The target is a DUF6916 domain-containing protein from an unclassified Rhodanobacter, and the sequence may be just one domain of it.

Target sequence: MSYLELHHFLPHLNEIFASSYNDEPVAFILVEATPLGMTSASRQPFSLLFFCERAEVMPQSLYQLRHSIMGDFAIFMVPIARQANGFIYQAVFN

Starting nanobody (VHH), numbered sequentially rather than by an antibody scheme: QVQLVETGGGLVQPGGSLRLSCTASGFTLEDYIATWYRQAPGKQRELVAVIGRDGSRTNYTDSVRGRFTISRDNTKNMVYLQMNSLKPEDTAVYYCNVVGLDSWGQGTQVTVSS

Every structure and outcome here comes from computational prediction, and none has been measured in an assay.

The first variant carries D102T, in the binder's CDR3, and the modelled interface deteriorates sharply. D102 rests against target A84, whereas with threonine the nanobody has no reliably predicted placement on the target. The edit removes a negative charge and adds a branch next to the backbone. Either could disturb the loop, and the starting design remains the working design.

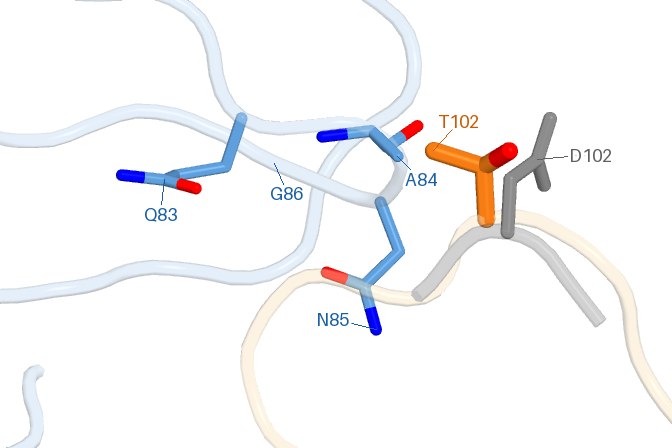
D102T, overlaid on the earlier pose near target Q83, A84 and N85, with the old side chain in gray, the new one in orange and target residues in blue. Throughout, dashed lines are the polar contacts of just the one model drawn; the text goes by what most predictions agree on, which may be fewer bonds.

T35S, in CDR1, scores far below the working design. T35 only grazes target I29, yet the serine variant yields no dependable complex. So light a contact hardly explains the loss, although the missing methyl group may help support the nanobody's own binding face. Threonine stays.

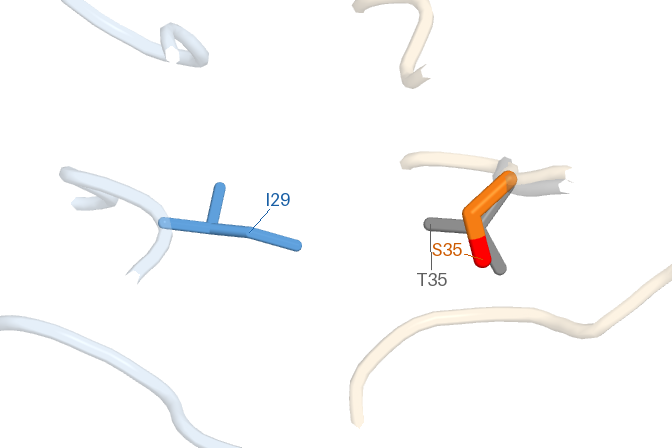
T35S, overlaid on the earlier pose beside target I29.

The CDR3 edit G100D is predicted to destabilize the complex severely and is dropped. G100 hydrogen-bonds to target N85 through its backbone, as do binder V98 and L101, but with aspartate the docking becomes uncertain. In principle any of these amino acids could supply a backbone bond, so the likely difficulty is fitting a side chain into this part of the loop.

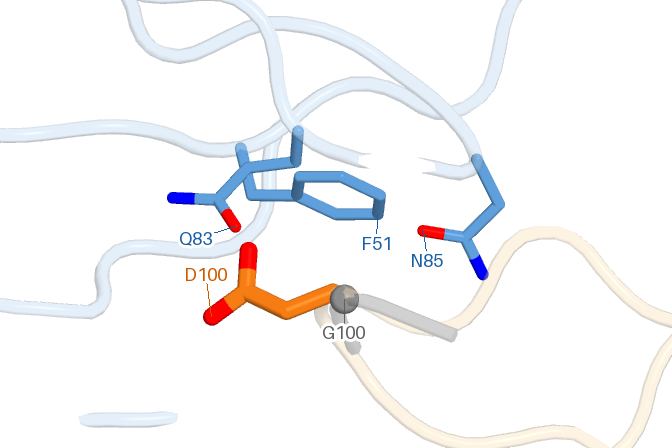
G100D, overlaid on the earlier pose near target F51, Q83 and N85.

With G52H and R57W together in CDR2, the modelled interface deteriorates badly, and neither edit is kept. G52 lies just within reach of target N14, while R57 hydrogen-bonds to the backbone of target L10 and P11 and lies against L13. The variant has no trustworthy pose. Histidine may crowd the surface, and tryptophan lacks arginine's flexible reach toward backbone carbonyls, but the two effects cannot be separated.

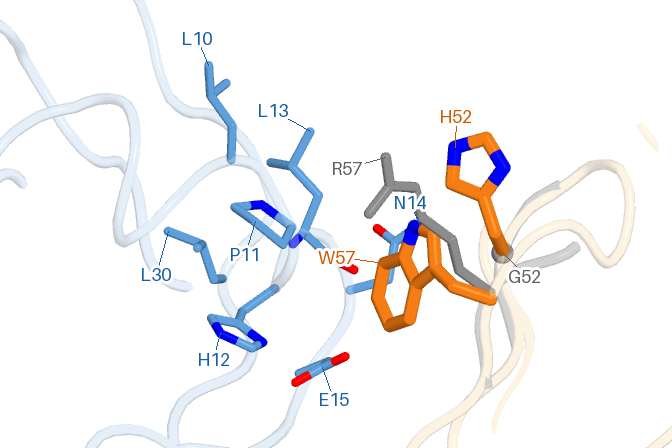
G52H and R57W, overlaid on the earlier pose along target L10 to E15.

L101I, in CDR3, scores above the working design. Isoleucine keeps the backbone hydrogen bond that leucine makes to target N85, and over in CDR2, binder N59 gains packing against target I16. Since the local contact is unchanged, the benefit may be indirect: a β-branched side chain favors an extended backbone and could steady the loop. The working design now includes I101.

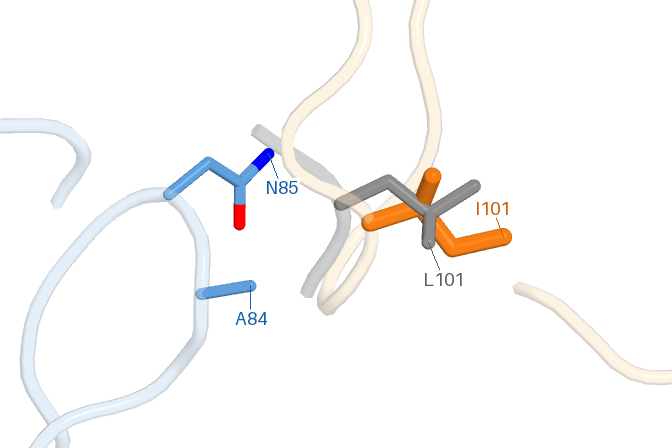
L101I beside target A84 and N85.

Combining G100Y with I101H is predicted to destabilize the complex greatly. Both original residues use their backbones to bond to target N85, and with two aromatic rings in their place no binding arrangement is predicted with confidence. The result agrees with a lack of room at binder position 100, although histidine could also contribute. G100 and I101 are retained.

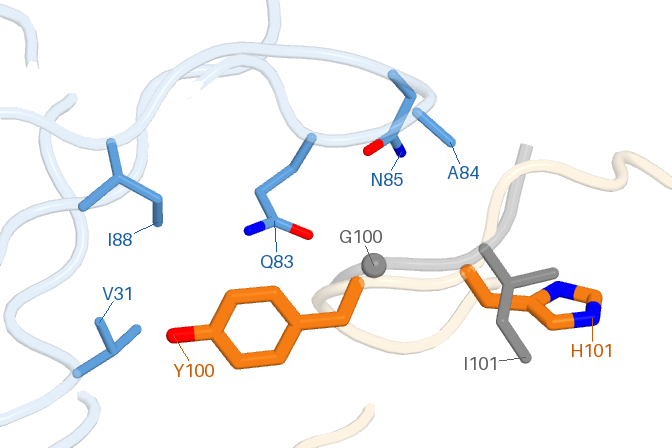
G100Y and I101H near target Q83, A84, N85 and I88.

The modelled interface deteriorates steeply with R57P, which is set aside. Arginine reaches from CDR2 to the backbone of target L10 and P11 and packs against L13, while the proline variant finds no convincing position. Proline has neither the length nor the hydrogen-bond donors for this job, and its ring may also distort the loop.

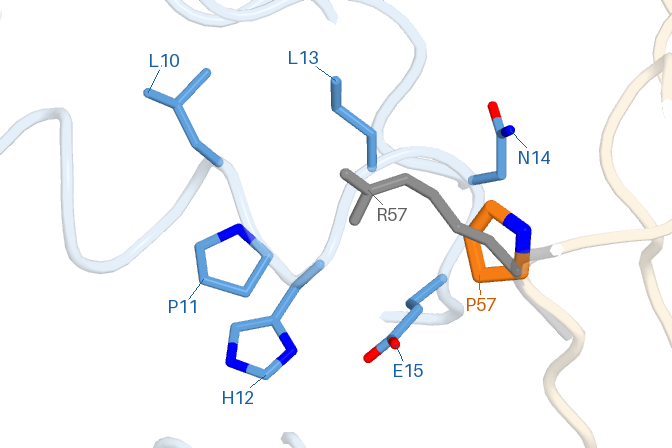
R57P facing target L10, P11, L13 and N14.

N59V, also in CDR2, scores well below the working design. N59 packs against target E15 and I16 and hydrogen-bonds to the I16 backbone. With valine, the prediction does not settle on a complex. A branched, nonpolar side chain probably fits poorly so close to the target's backbone, and asparagine is kept.

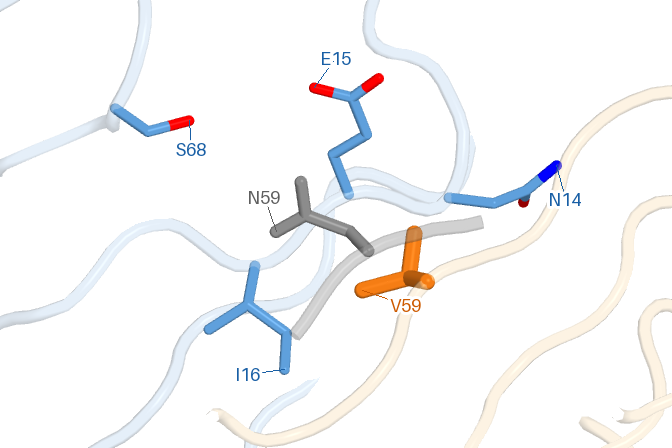
N59V next to target N14, E15 and I16.

In CDR1, I33F is predicted to destabilize the complex strongly. I33 fits against target N14 and V31, but the phenylalanine variant cannot be placed reliably. Both residues are hydrophobic, which suggests that the rigid, larger ring is the wrong shape for the space. The working design is unchanged.

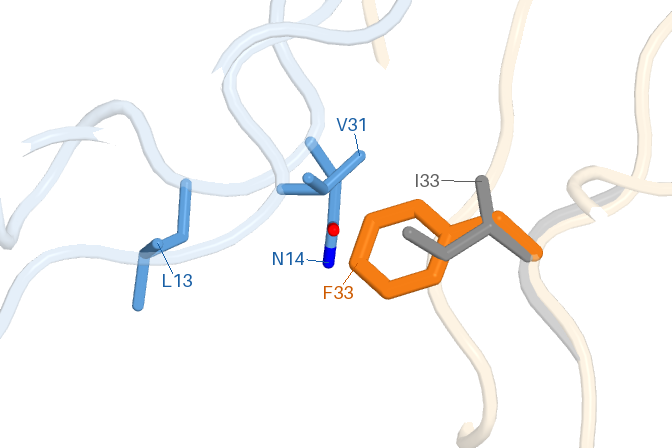
I33F, overlaid on the earlier pose near target L13, N14 and V31.

The modelled interface improves with V99I in CDR3. Valine contacts target F51, and isoleucine holds that contact while also reaching target I29. One extra carbon seems to fill the space over these hydrophobic strand residues without giving up β-branching. I99 joins I101 in the working design.

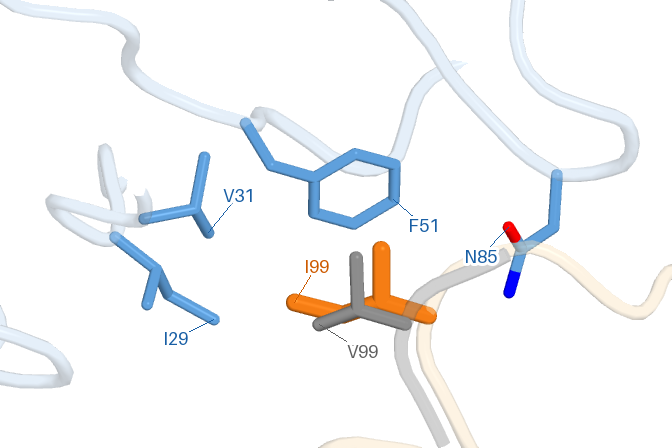
V99I among target I29, V31, F51 and N85.

R53K, in CDR2, is predicted to stabilize the complex and is carried forward. Neither arginine nor lysine touches the target consistently, and the only change elsewhere is that binder D102 loses a packing contact with target N85. The positive charge is preserved, and the contacts do not explain the gain.

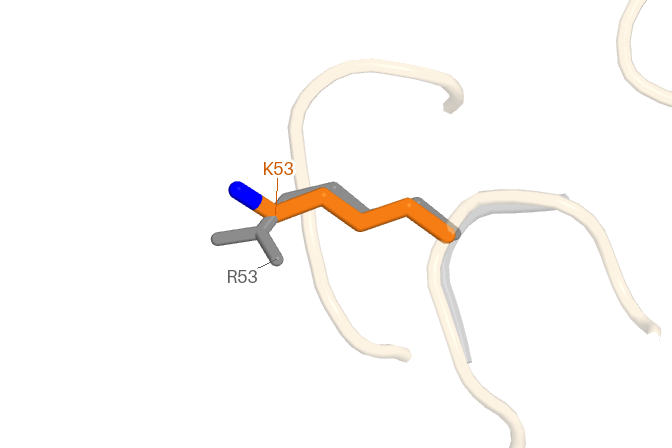
R53K, with no target residue close enough to be drawn.

With D31N in CDR1, the modelled interface is essentially unchanged. Neither residue makes a lasting contact with the target, so removing this negative charge appears to matter little. The working design keeps D31.

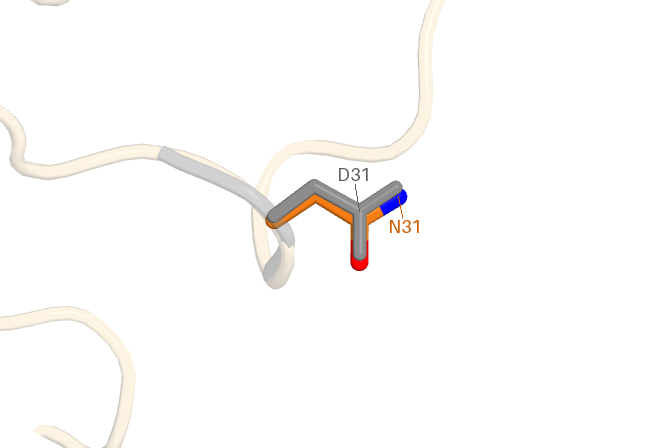
D31N, with no target residue near enough to appear.

N59Y scores far below the working design and is discarded. Asparagine lies against target E15 and bonds to the backbone of target I16, whereas tyrosine leaves the docking unresolved. Together with the valine result, this suggests that branched or bulky side chains crowd this target strand.

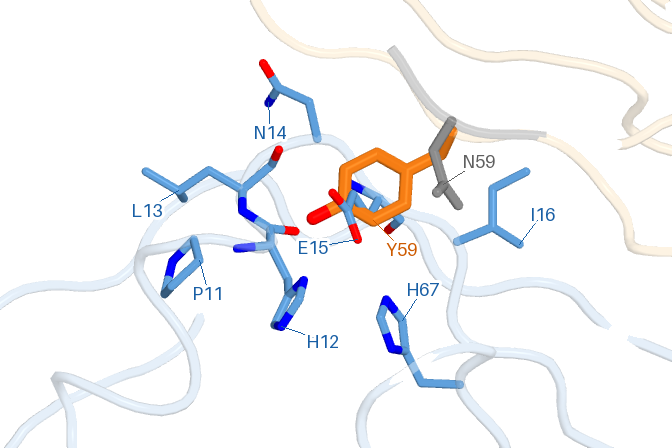
N59Y, overlaid on the earlier pose near target N14, E15, I16 and H67.

T35Y makes the modelled interface deteriorate markedly. Where threonine only brushes target I29, tyrosine packs against target F51 and E53 and hydrogen-bonds to E53. However, the binder's framework residue W104 loses its own contact with E53. The new ring may intrude on a site that the framework already serves well, so added contacts need not mean a better fit. T35 stays, having outperformed both a smaller and a larger replacement.

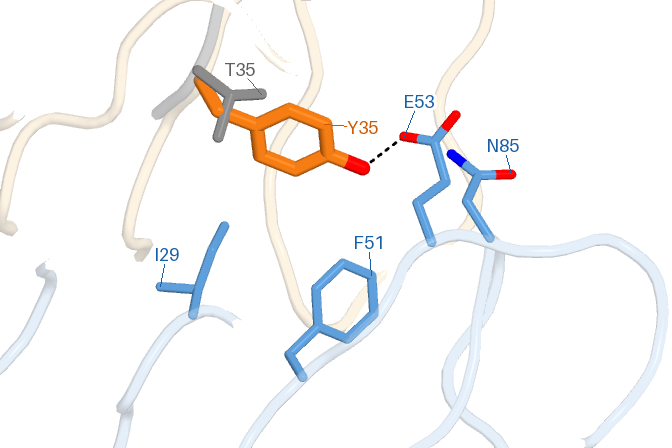
T35Y near target I29, F51, E53 and N85.

Pairing E30S in CDR1 with N59G in CDR2 scores above the working design. Binder position 30 has no persistent target contact as either glutamate or serine. G59 gives up asparagine's packing on target E15 and its bond to the I16 backbone, and only skims N14, E15 and I16. Binder I33 also loses target N14, and binder R57 loses its bond to target P11. Glycine may relieve crowding, in keeping with the valine and tyrosine results, but the gain cannot be assigned to either edit alone. Both enter the working design.

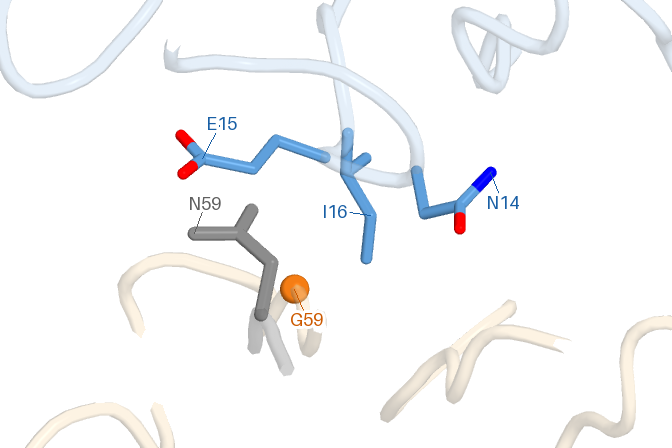
N59G beside target N14, E15 and I16.

G100W is predicted to destabilize the complex substantially. Tryptophan packs against target Q83 and I88, but the backbone bonds to target N85 disappear at binder positions 98, 100 and 101. Binder I33 regains target N14 as binder R57 loses it. The large ring apparently pushes CDR3 out of its bonding arrangement, and the new packing does not compensate. Glycine is retained.

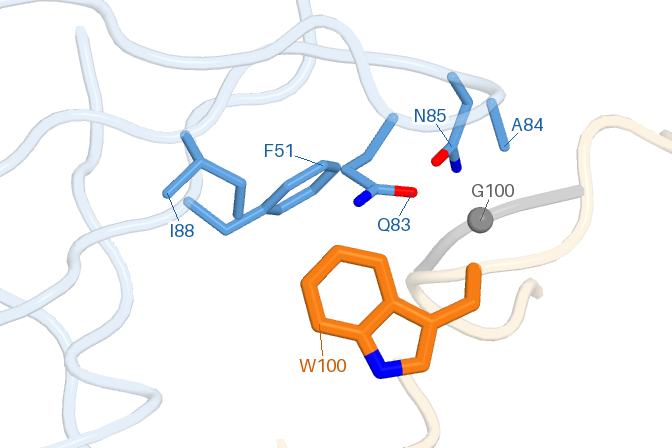
G100W among target F51, Q83, A84, N85 and I88.

With I33P, the modelled interface deteriorates considerably. Isoleucine packs against target V31, while proline loses that contact and barely reaches target N14. Binder R57 recovers its bond to the target P11 backbone but no longer packs on N14. Proline probably leaves the hydrophobic site underfilled and constrains CDR1, so I33 remains.

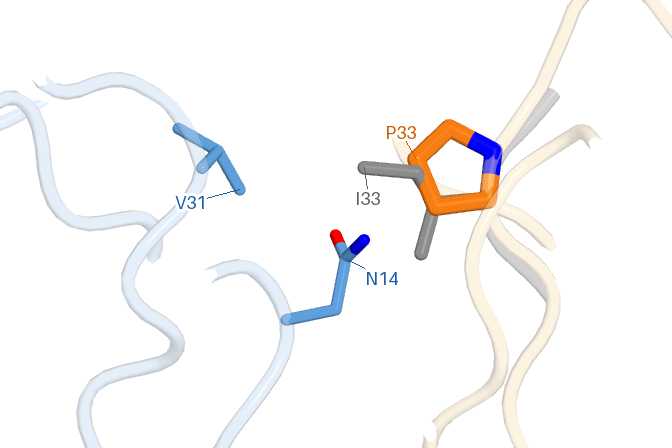
I33P near target N14 and V31.

The best design overall carries E30S, R53K, N59G, V99I and L101I. It scores far above the starting nanobody, and its interface is predicted with confidence.

Final sequence: QVQLVETGGGLVQPGGSLRLSCTASGFTLSDYIATWYRQAPGKQRELVAVIGKDGSRTGYTDSVRGRFTISRDNTKNMVYLQMNSLKPEDTAVYYCNVIGIDSWGQGTQVTVSS

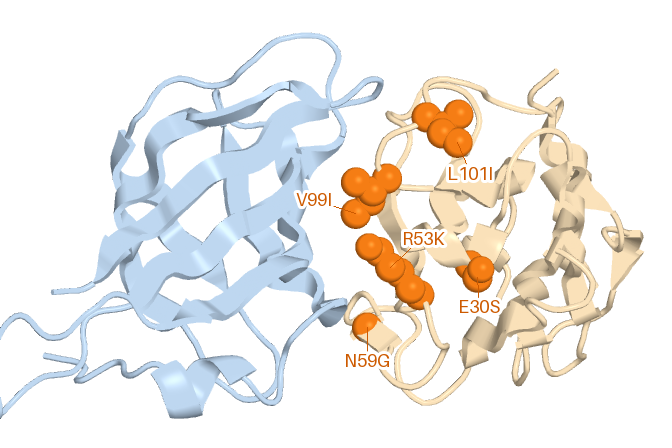
The whole final complex, with the target in pale blue, the binder in pale orange and the side chains that differ from the start as orange spheres.

Against this target, the predictions favor a CDR3 that presents its backbone to target N85 through binder V98, G100 and I101. Glycine is preferred at position 100, isoleucine at 101, and aspartate at 102 beside target A84. The target's hydrophobic strand residues suit medium-sized aliphatic side chains: binder I99 on F51, I33 on V31, and L47 and V50 on I16 and I29. In CDR2, the models favor a long hydrogen-bond donor, R57, reaching the target L10 backbone and lying along L13 and N14. They also favor little bulk at binder position 59, although glycine there is tested only alongside S30. K53 is preferred for reasons the contacts do not reveal.

The binder's framework supplies the rest, with Y37 and W104 packing on target E53, R45 forming a salt bridge to it, and Q44 hydrogen-bonding to target E24. These residues are never varied, so their importance is inferred from structure alone. The predictions argue against aromatic rings at binder positions 33, 35, 59 and 100, proline at 33 or 57, serine at 35, valine at 59, aspartate at 100 and threonine at 102. They favor small adjustments of shape that preserve the backbone bonds to target N85 over large side chains that add contacts while displacing existing ones.